# Substitutions in a minibinder against an HxlR-type helix-turn-helix protein

The site posed a mixed chemical problem: helices rich in lysine and arginine lay beside a proline-rich loop. Such a surface offers both charges to pair and hydrocarbon to cover, sometimes within one side chain. The target was an HTH hxlR-type domain-containing protein from Bacillales, and the binder had 63 residues.

Target sequence: MTSSPTTKHPDISLASCGYSRVLEIISNKWTSLVIYALENGSIRYGEMGRRIEGISKKMLTQTVRKLERDGLVQRHITPTVPPAVEYSLTPLGESLLLPMKELRQWARAHYASVEASRTAYDLANEKDSQSSTN

Starting binder: MDEWDEFDAYIMALDFKELKEIFEEMGFEVEGKSQDELYEKMLENYKEFKEIGKKYYKRKLKQ

Here is the predicted structure of the unmutated complex.
């Protein structure tokens, strides 16, 4: 009796993990706002803080460092006193702008249909319950 | 320069190694701490961290 080597197709397991992580990026409010703040070029950390209403230093810092770690954002440091630190999208980060736009457009065009379907489903279940009583 | 720009200038210019070195100068334990944990600690001790970070950055420029 012989056993064949098992081949794992990384597309299912890795796609599930990678897709979930990308969904976290585009669904996170602060992450999305930072990416959009950088779409037209580099800006200072402080300028992002002033432009993104309600963001705390903690949240902005965590957000840009997460994006930097993921290779979506890059830092540029000018060694003055004090230093000048600017952020910009990497080419990988720029490539995310189109998918984010497309998902937002789908939601704008179709989410009312999703809500209508949910309402009809819930209403039909209520009517089935009522019609079973005499 | 407002507080956003000052925070940016001396805090956001640091990498993880530099962050650890400054905490060691402040006397905090850094072994086994993640980058996120050190960042949270820095935010809790911002005034002291900023002043030591300024001195650290100026020393780095003299190299």
């Amino acid at each position: 009796m012989t056993s064949s080597p098992t081949t794992k197709h990384p597309d299912i397991s890795l796609a599930s993990c990678g897709y979930s992580r990308v969904l976290e990026i585009i669904s996170n409010k602060w992450t999305s706002l930072v990416i959009y703040a950088l779409e037209n070029g580099s800006i200072r950390y402080g300028e992002m803080g002033r432009r993104i209403e309600g963001i705390s230093k903690k949240m902005l810092t965590q957000t840009v460092r997460k994006l930097e770690r993921d290779g979506l954002v890059q830092r540029h440091i000018t060694p003055t006193v004090p230093p000048a630190v600017e952020y910009s999208l990497t080419p990988l980060g720029e490539s995310l702008l189109l998918p984010m736009k497309e998902l937002r457009q789908w939601a704008r065009a179709h989410y009312a249909s999703v809500e209508a379907s949910r309402t009809a489903y819930d209403l039909a279940n209520e009517k089935d319950s009522q019609s079973s009583t005499n | 320069m407002d507080e956003w720009d000052e925070f940016d200038a001396y805090i956001m210019a640091l990498d993880f190694k530099e962050l650890k070195e400054i905490f060691e100068e402040m006397g905090f334990e850094v072994e086994g701490k993640s980058q996120d944990e050190l960042y949270e600690k820095m935010l809790e001790n911002y005034k002291e961290f900023k002043e030591i970070g300024k001195k650290y950055y100026k020393r780095k420029l003299k190299q």

All complexes were modelled, and the binding outcomes were predicted from those models rather than measured. Each variant was built on the baseline, the best design up to that point.

## 1. Y10L/Q35E

Adding Y10L/Q35E was predicted to make the complex less stable. Binder Tyr10 had rested against target Pro82 and Pro83, while binder Gln35 had grazed target Arg65. Aromatic rings suit proline surfaces, but the variant could not be placed reliably, so the cause remained uncertain.

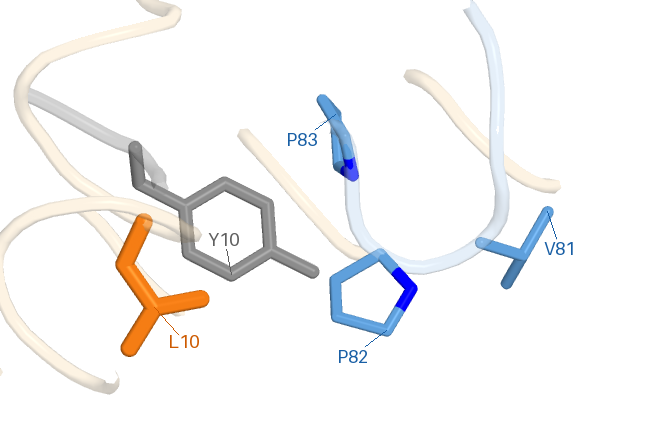
Y10L beside target Val81, Pro82 and Pro83, with the old side chain gray, the new one orange and target residues blue. Only one of the repeated predictions is pictured each time, with dashes for its possible hydrogen bonds; the text follows the consensus of the predictions, so the two can differ.

## 2. L43F

With L43F in place, the binder appeared to outbind the baseline by a wide margin in the models. Binder Leu43 had reached only target Lys58, whereas phenylalanine also covered Lys57 and Thr61. The ring probably suited the hydrocarbon stems of the lysines. Elsewhere, binder Ile11 gained a backbone hydrogen bond to target Arg65. L43F entered the baseline.

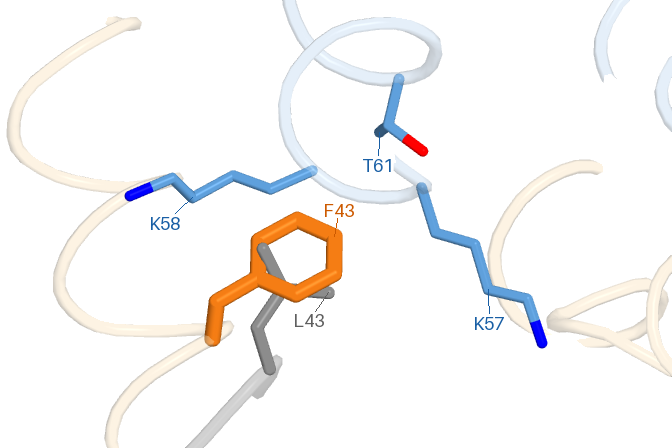
L43F with target Lys57, Lys58 and Thr61.

## 3. A13N/E40D

A13N/E40D weakened the predicted interaction. Binder Ala13 had touched target Pro83 and hydrogen-bonded through its backbone to Arg75; asparagine met Ile77 instead. Shortening binder Glu40 to aspartate lost the salt bridge to target Lys58. The pose also shifted, and either substitution could have been responsible.

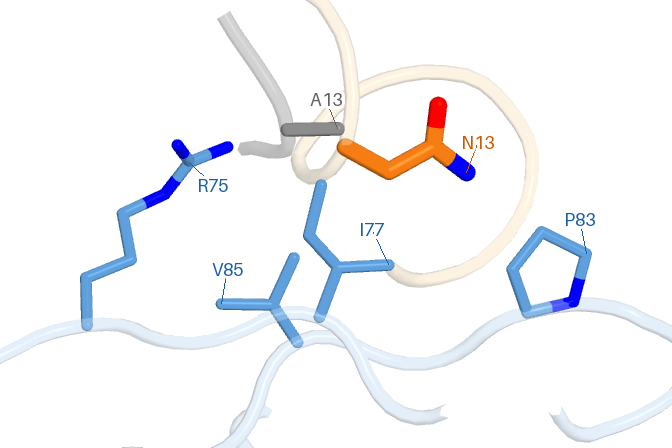
A13N with target Arg75, Ile77, Pro83 and Val85.

## 4. E3W

Once the binder acquired E3W, the modelled complex was much less stable. Binder Glu3 had lain against target Lys57, but tryptophan settled on Pro82, and binder Tyr10 lost target Val81. The new ring contact apparently did not compensate for removing an acid from a basic surface.

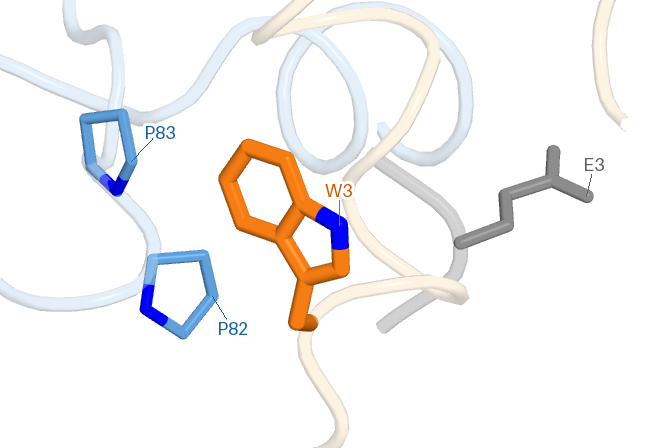
E3W near target Pro82 and Pro83, with the old binder overlaid on the new pose.

## 5. L19S

Carrying L19S, the binder was predicted to underperform the baseline. Binder Leu19 had only brushed target Arg65, and serine made no lasting contact. That small difference explained little. Binder Tyr10 also lost target Val81 and Pro82, so the leucine may have supported the binder's shape.

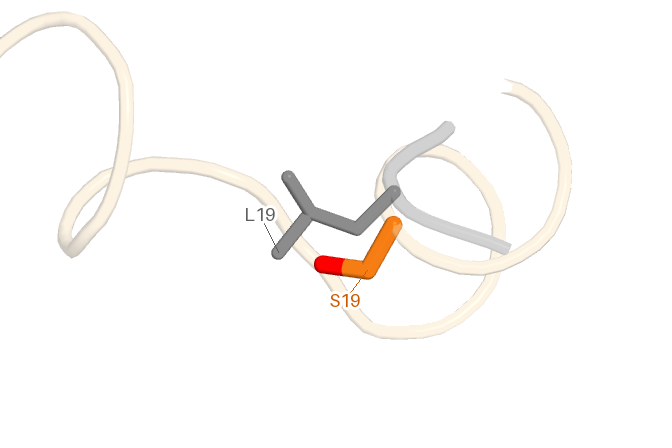
L19S, with the old binder overlaid on the new pose and no target residue near enough to draw.

## 6. D36S/F43W

The computed effect of D36S/F43W was a weaker interaction. Binder Trp43 covered target Lys57, Lys58 and Thr61, as phenylalanine had, while binder Ser36 lost the aspartate's faint contact with target Gln62. The backbone bond from binder Ile11 to target Arg65 disappeared. Added bulk or lost charge might have accounted for the decline.

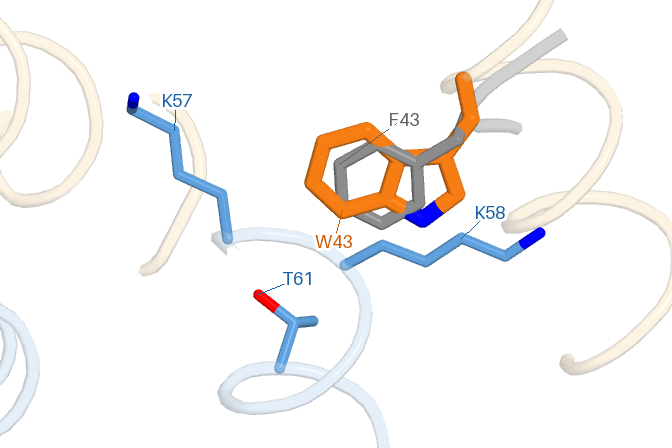
F43W with target Lys57, Lys58 and Thr61.

## 7. M12W/F43Q

With M12W/F43Q, the complex was expected to be less stable. Binder Met12 had nestled among target Tyr45, Thr61, Val85 and Tyr87, its backbone bonded to Arg65 and Arg75. Tryptophan kept Tyr45 but moved toward Lys57 and Lys58, bonding to Thr61 instead. Polar binder Gln43 only skimmed target Lys58. Both substitutions disturbed nonpolar packing, and their costs could not be separated.

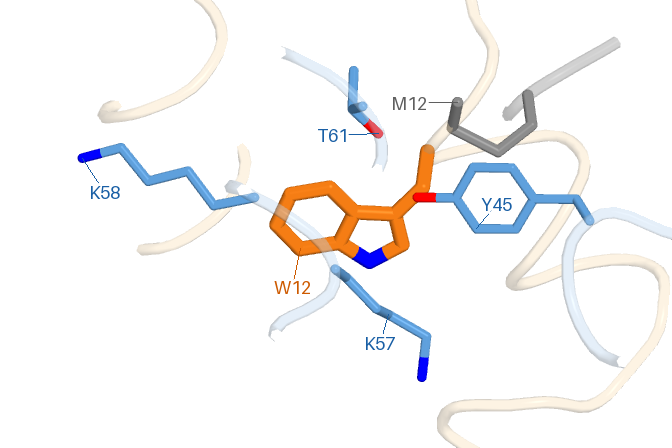
M12W with target Tyr45, Lys57, Lys58 and Thr61, the old binder overlaid on the new pose.

## 8. A13G/F16Y

With A13G/F16Y in place, predicted binding fell far below the baseline. Binder Gly13 lost alanine's contacts with target Arg75 and Pro83, and binder Tyr16 lost phenylalanine's marginal contact with target Arg65. Binder Ala9 and Tyr10 also left target Pro83. Glycine may have loosened the helix, though the added tyrosine hydroxyl could have contributed.

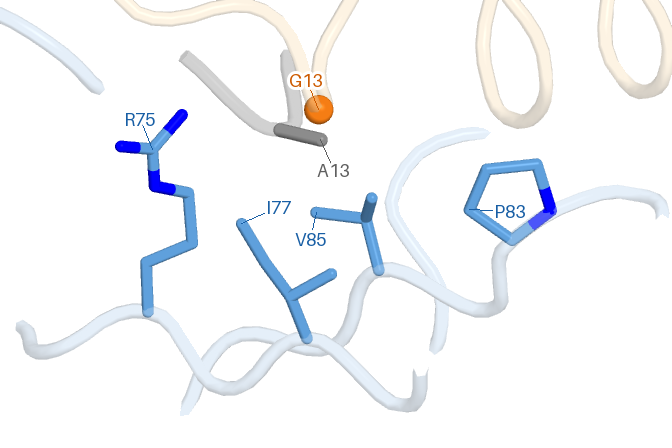
A13G with target Arg75, Ile77, Pro83 and Val85.

## 9. E3Y/F43I

E3Y/F43I weakened the modelled interaction. Binder Tyr3 stayed against target Lys57 and added a backbone hydrogen bond, but carried no charge. Binder Ile43 reached only target Lys58, giving up Lys57 and Thr61. Like leucine, it seemed too short to span the patch, although its effect was not isolated.

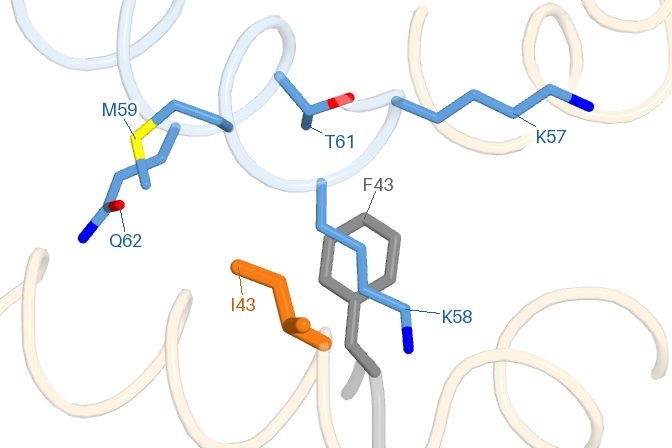
F43I with target Lys57, Lys58, Met59, Thr61 and Gln62.

## 10. D36W/Y39H

Given D36W/Y39H, the complex was predicted to be much less stable. Binder Tyr39 had covered target Thr61, Gln62 and Arg65 and hydrogen-bonded to the arginine; histidine retained only packing against Arg65. Binder Trp36 grazed target Gln62, as aspartate had. The pair reduced coverage and removed a negative charge, both plausible costs.

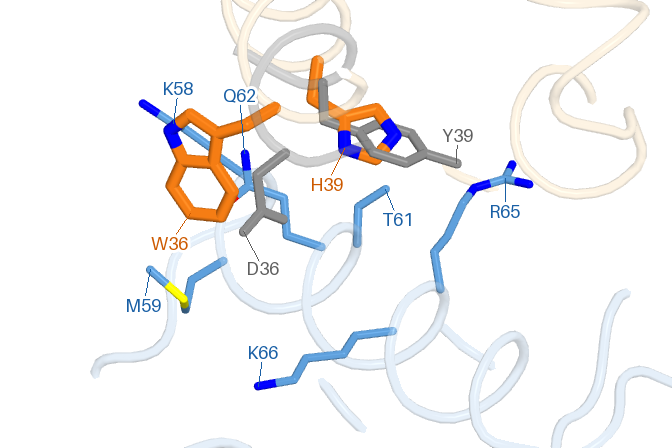
D36W/Y39H with target Lys58, Met59, Thr61, Gln62, Arg65 and Lys66.

## 11. Y39I/F43M

With Y39I/F43M in place, the binder was expected to outbind the baseline. Binder Ile39 preserved contact with target Thr61, Gln62 and Arg65 without tyrosine's hydrogen bond. Binder Met43 still spanned target Lys57, Lys58 and Thr61. Binder Asp36 now sat against target Gln62 and formed a backbone bond to it, suggesting that the slimmer side chains let the helix seat more closely. Both substitutions were carried forward.

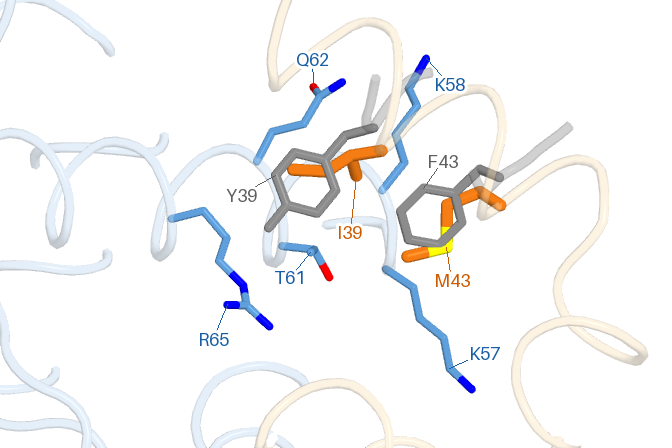
Y39I/F43M with target Lys57, Lys58, Thr61, Gln62 and Arg65.

## 12. D5F/D36S

D5F/D36S lowered the predicted affinity. Binder position 5 had no persistent target contact before or after. Binder Ser36 kept the backbone bond to target Gln62 but lost aspartate's packing there and its salt bridge to Lys66. That loss was the more visible explanation, although both substitutions removed acids.

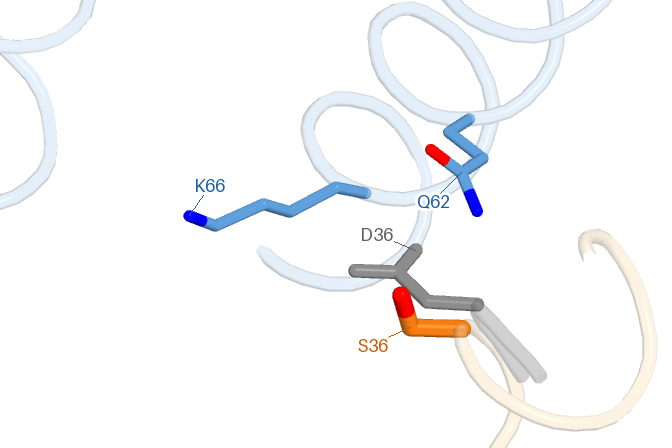
D36S with target Gln62 and Lys66.

## 13. D36G/M42F

When the binder acquired D36G/M42F, the computed complex became much less stable. Binder Gly36 lost the bonds to target Gln62 and Lys66, and binder Phe42 lost methionine's slight contact with target Thr61. The salt bridge between binder Asp8 and target Lys57 also broke. Lost charge pairing and a glycine within the helix may both have mattered.

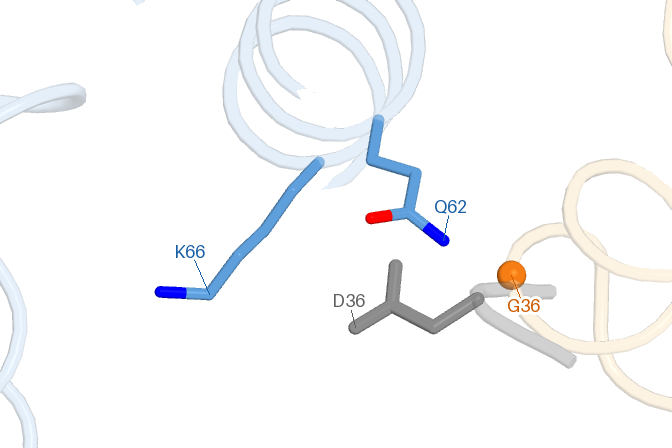
D36G with target Gln62 and Lys66.

## 14. D2E/A9N

Bearing D2E/A9N, the binder was predicted to outbind the baseline. Binder Asp2 had made no stable contact, whereas the longer glutamate reached target Ser56 and Lys57 and hydrogen-bonded to the Lys57 backbone. Binder Asn9 kept alanine's contact with target Pro83, bonded to its backbone and added Val85. Either new bond could have helped, and both substitutions joined the baseline.

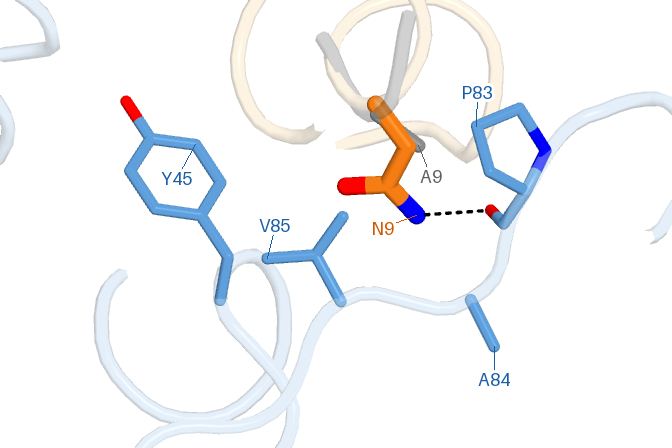
A9N with target Tyr45, Pro83, Ala84 and Val85.

## 15. W4L

W4L greatly weakened the predicted interaction. Binder Trp4 had filled a pocket lined by target Tyr45, Gly46, Gly49, Arg50, Ile55, Ser56, Lys57 and Leu60, with a backbone bond to Arg50. Leucine merely brushed Lys57, and binder Glu2 lost its hold too. The glycines probably left room for a broad, flat ring that leucine could not replace.

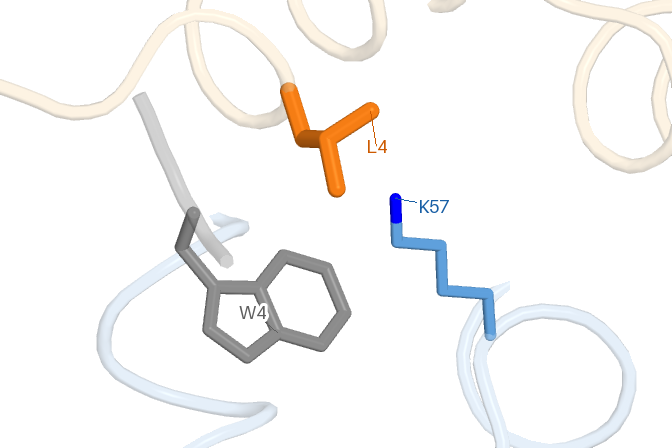
W4L near target Lys57, with the old binder overlaid on the new pose.

## 16. E3Q/D15Q

With E3Q/D15Q, the modelled complex was about as stable as before. Binder Gln3 kept the backbone bond to target Lys57, and binder Gln15 stayed at the fringe of target Arg65 and Arg75. Neither acid had formed a salt bridge in this baseline, which may explain the tolerance. The pair was not retained.

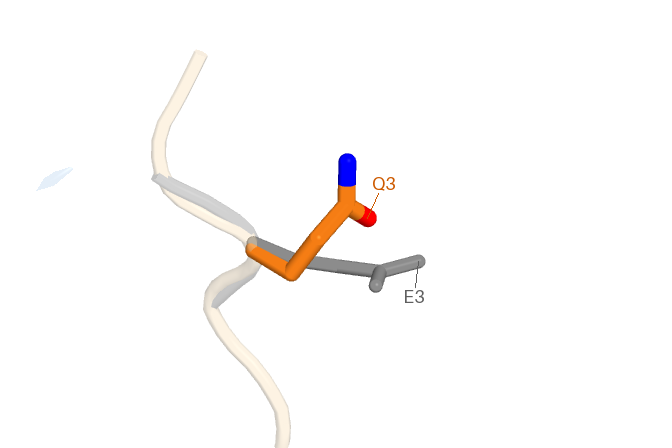
E3Q, with no target residue near enough to draw.

## 17. W4Q/N9I

With W4Q/N9I in place, the binder was predicted to fall far short of the baseline. Binder Gln4 left the tryptophan pocket, and binder Glu2 again detached. Binder Ile9 contacted target Tyr45, Pro83 and Val85 but lost asparagine's hydrogen bond. Given the W4L result, losing tryptophan was probably the main cost.

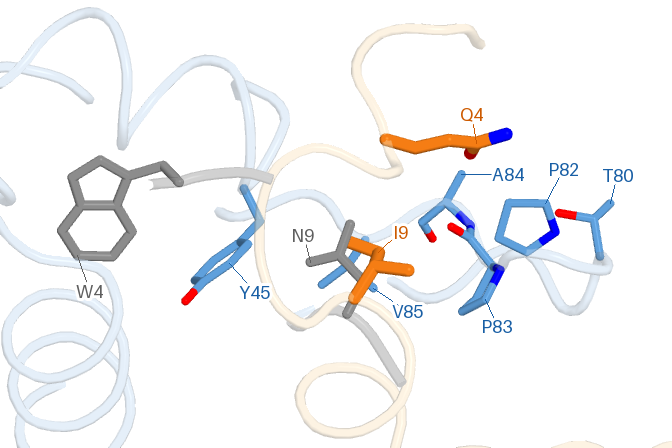
W4Q/N9I with target Tyr45, Thr80, Pro82, Pro83, Ala84 and Val85, the old binder overlaid on the new pose.

## The final design

Variant 14 was the best overall, differing from the start by D2E/A9N/Y39I/L43M. Its interface was modelled with confidence, and its predicted binding was far stronger than the starting binder's.

Final binder: MEEWDEFDNYIMALDFKELKEIFEEMGFEVEGKSQDELIEKMMENYKEFKEIGKKYYKRKLKQ

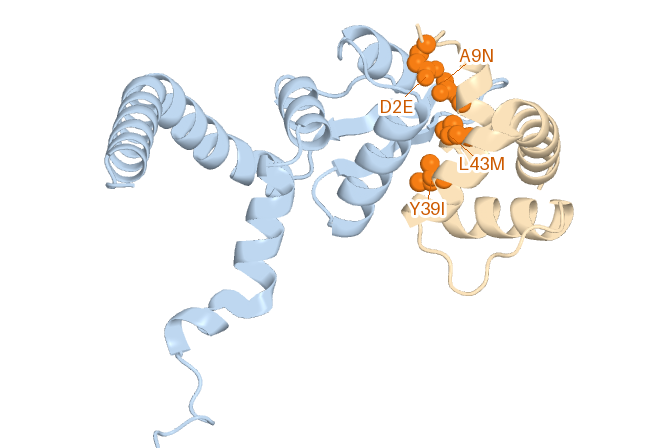
The final complex, with the target pale blue, the binder pale orange and side chains differing from the start as orange spheres.

## What the target wanted

The predictions favored tryptophan at binder position 4, in the pocket beside target Gly46 and Gly49. At binder position 43 they favored a nonpolar side chain spanning target Lys57, Lys58 and Thr61: phenylalanine, or methionine paired with binder Ile39 against target Thr61, Gln62 and Arg65.

Along the target's proline-rich loop and adjoining strands, the preferred binder kept Tyr10, Met12 and a small Ala13. Its favored polar contacts came from Asp36, paired with target Lys66, and from Glu2 and Asn9, which together added bonds to the target backbone.

The models disfavored replacing binder Trp4 with smaller residues, putting tryptophan at position 3 or putting serine at position 19. Variants with helical glycines, an aromatic at 3, tryptophan at 12 or 43, or no acid at 36 also fared worse, though E3W aside, that evidence came from paired substitutions.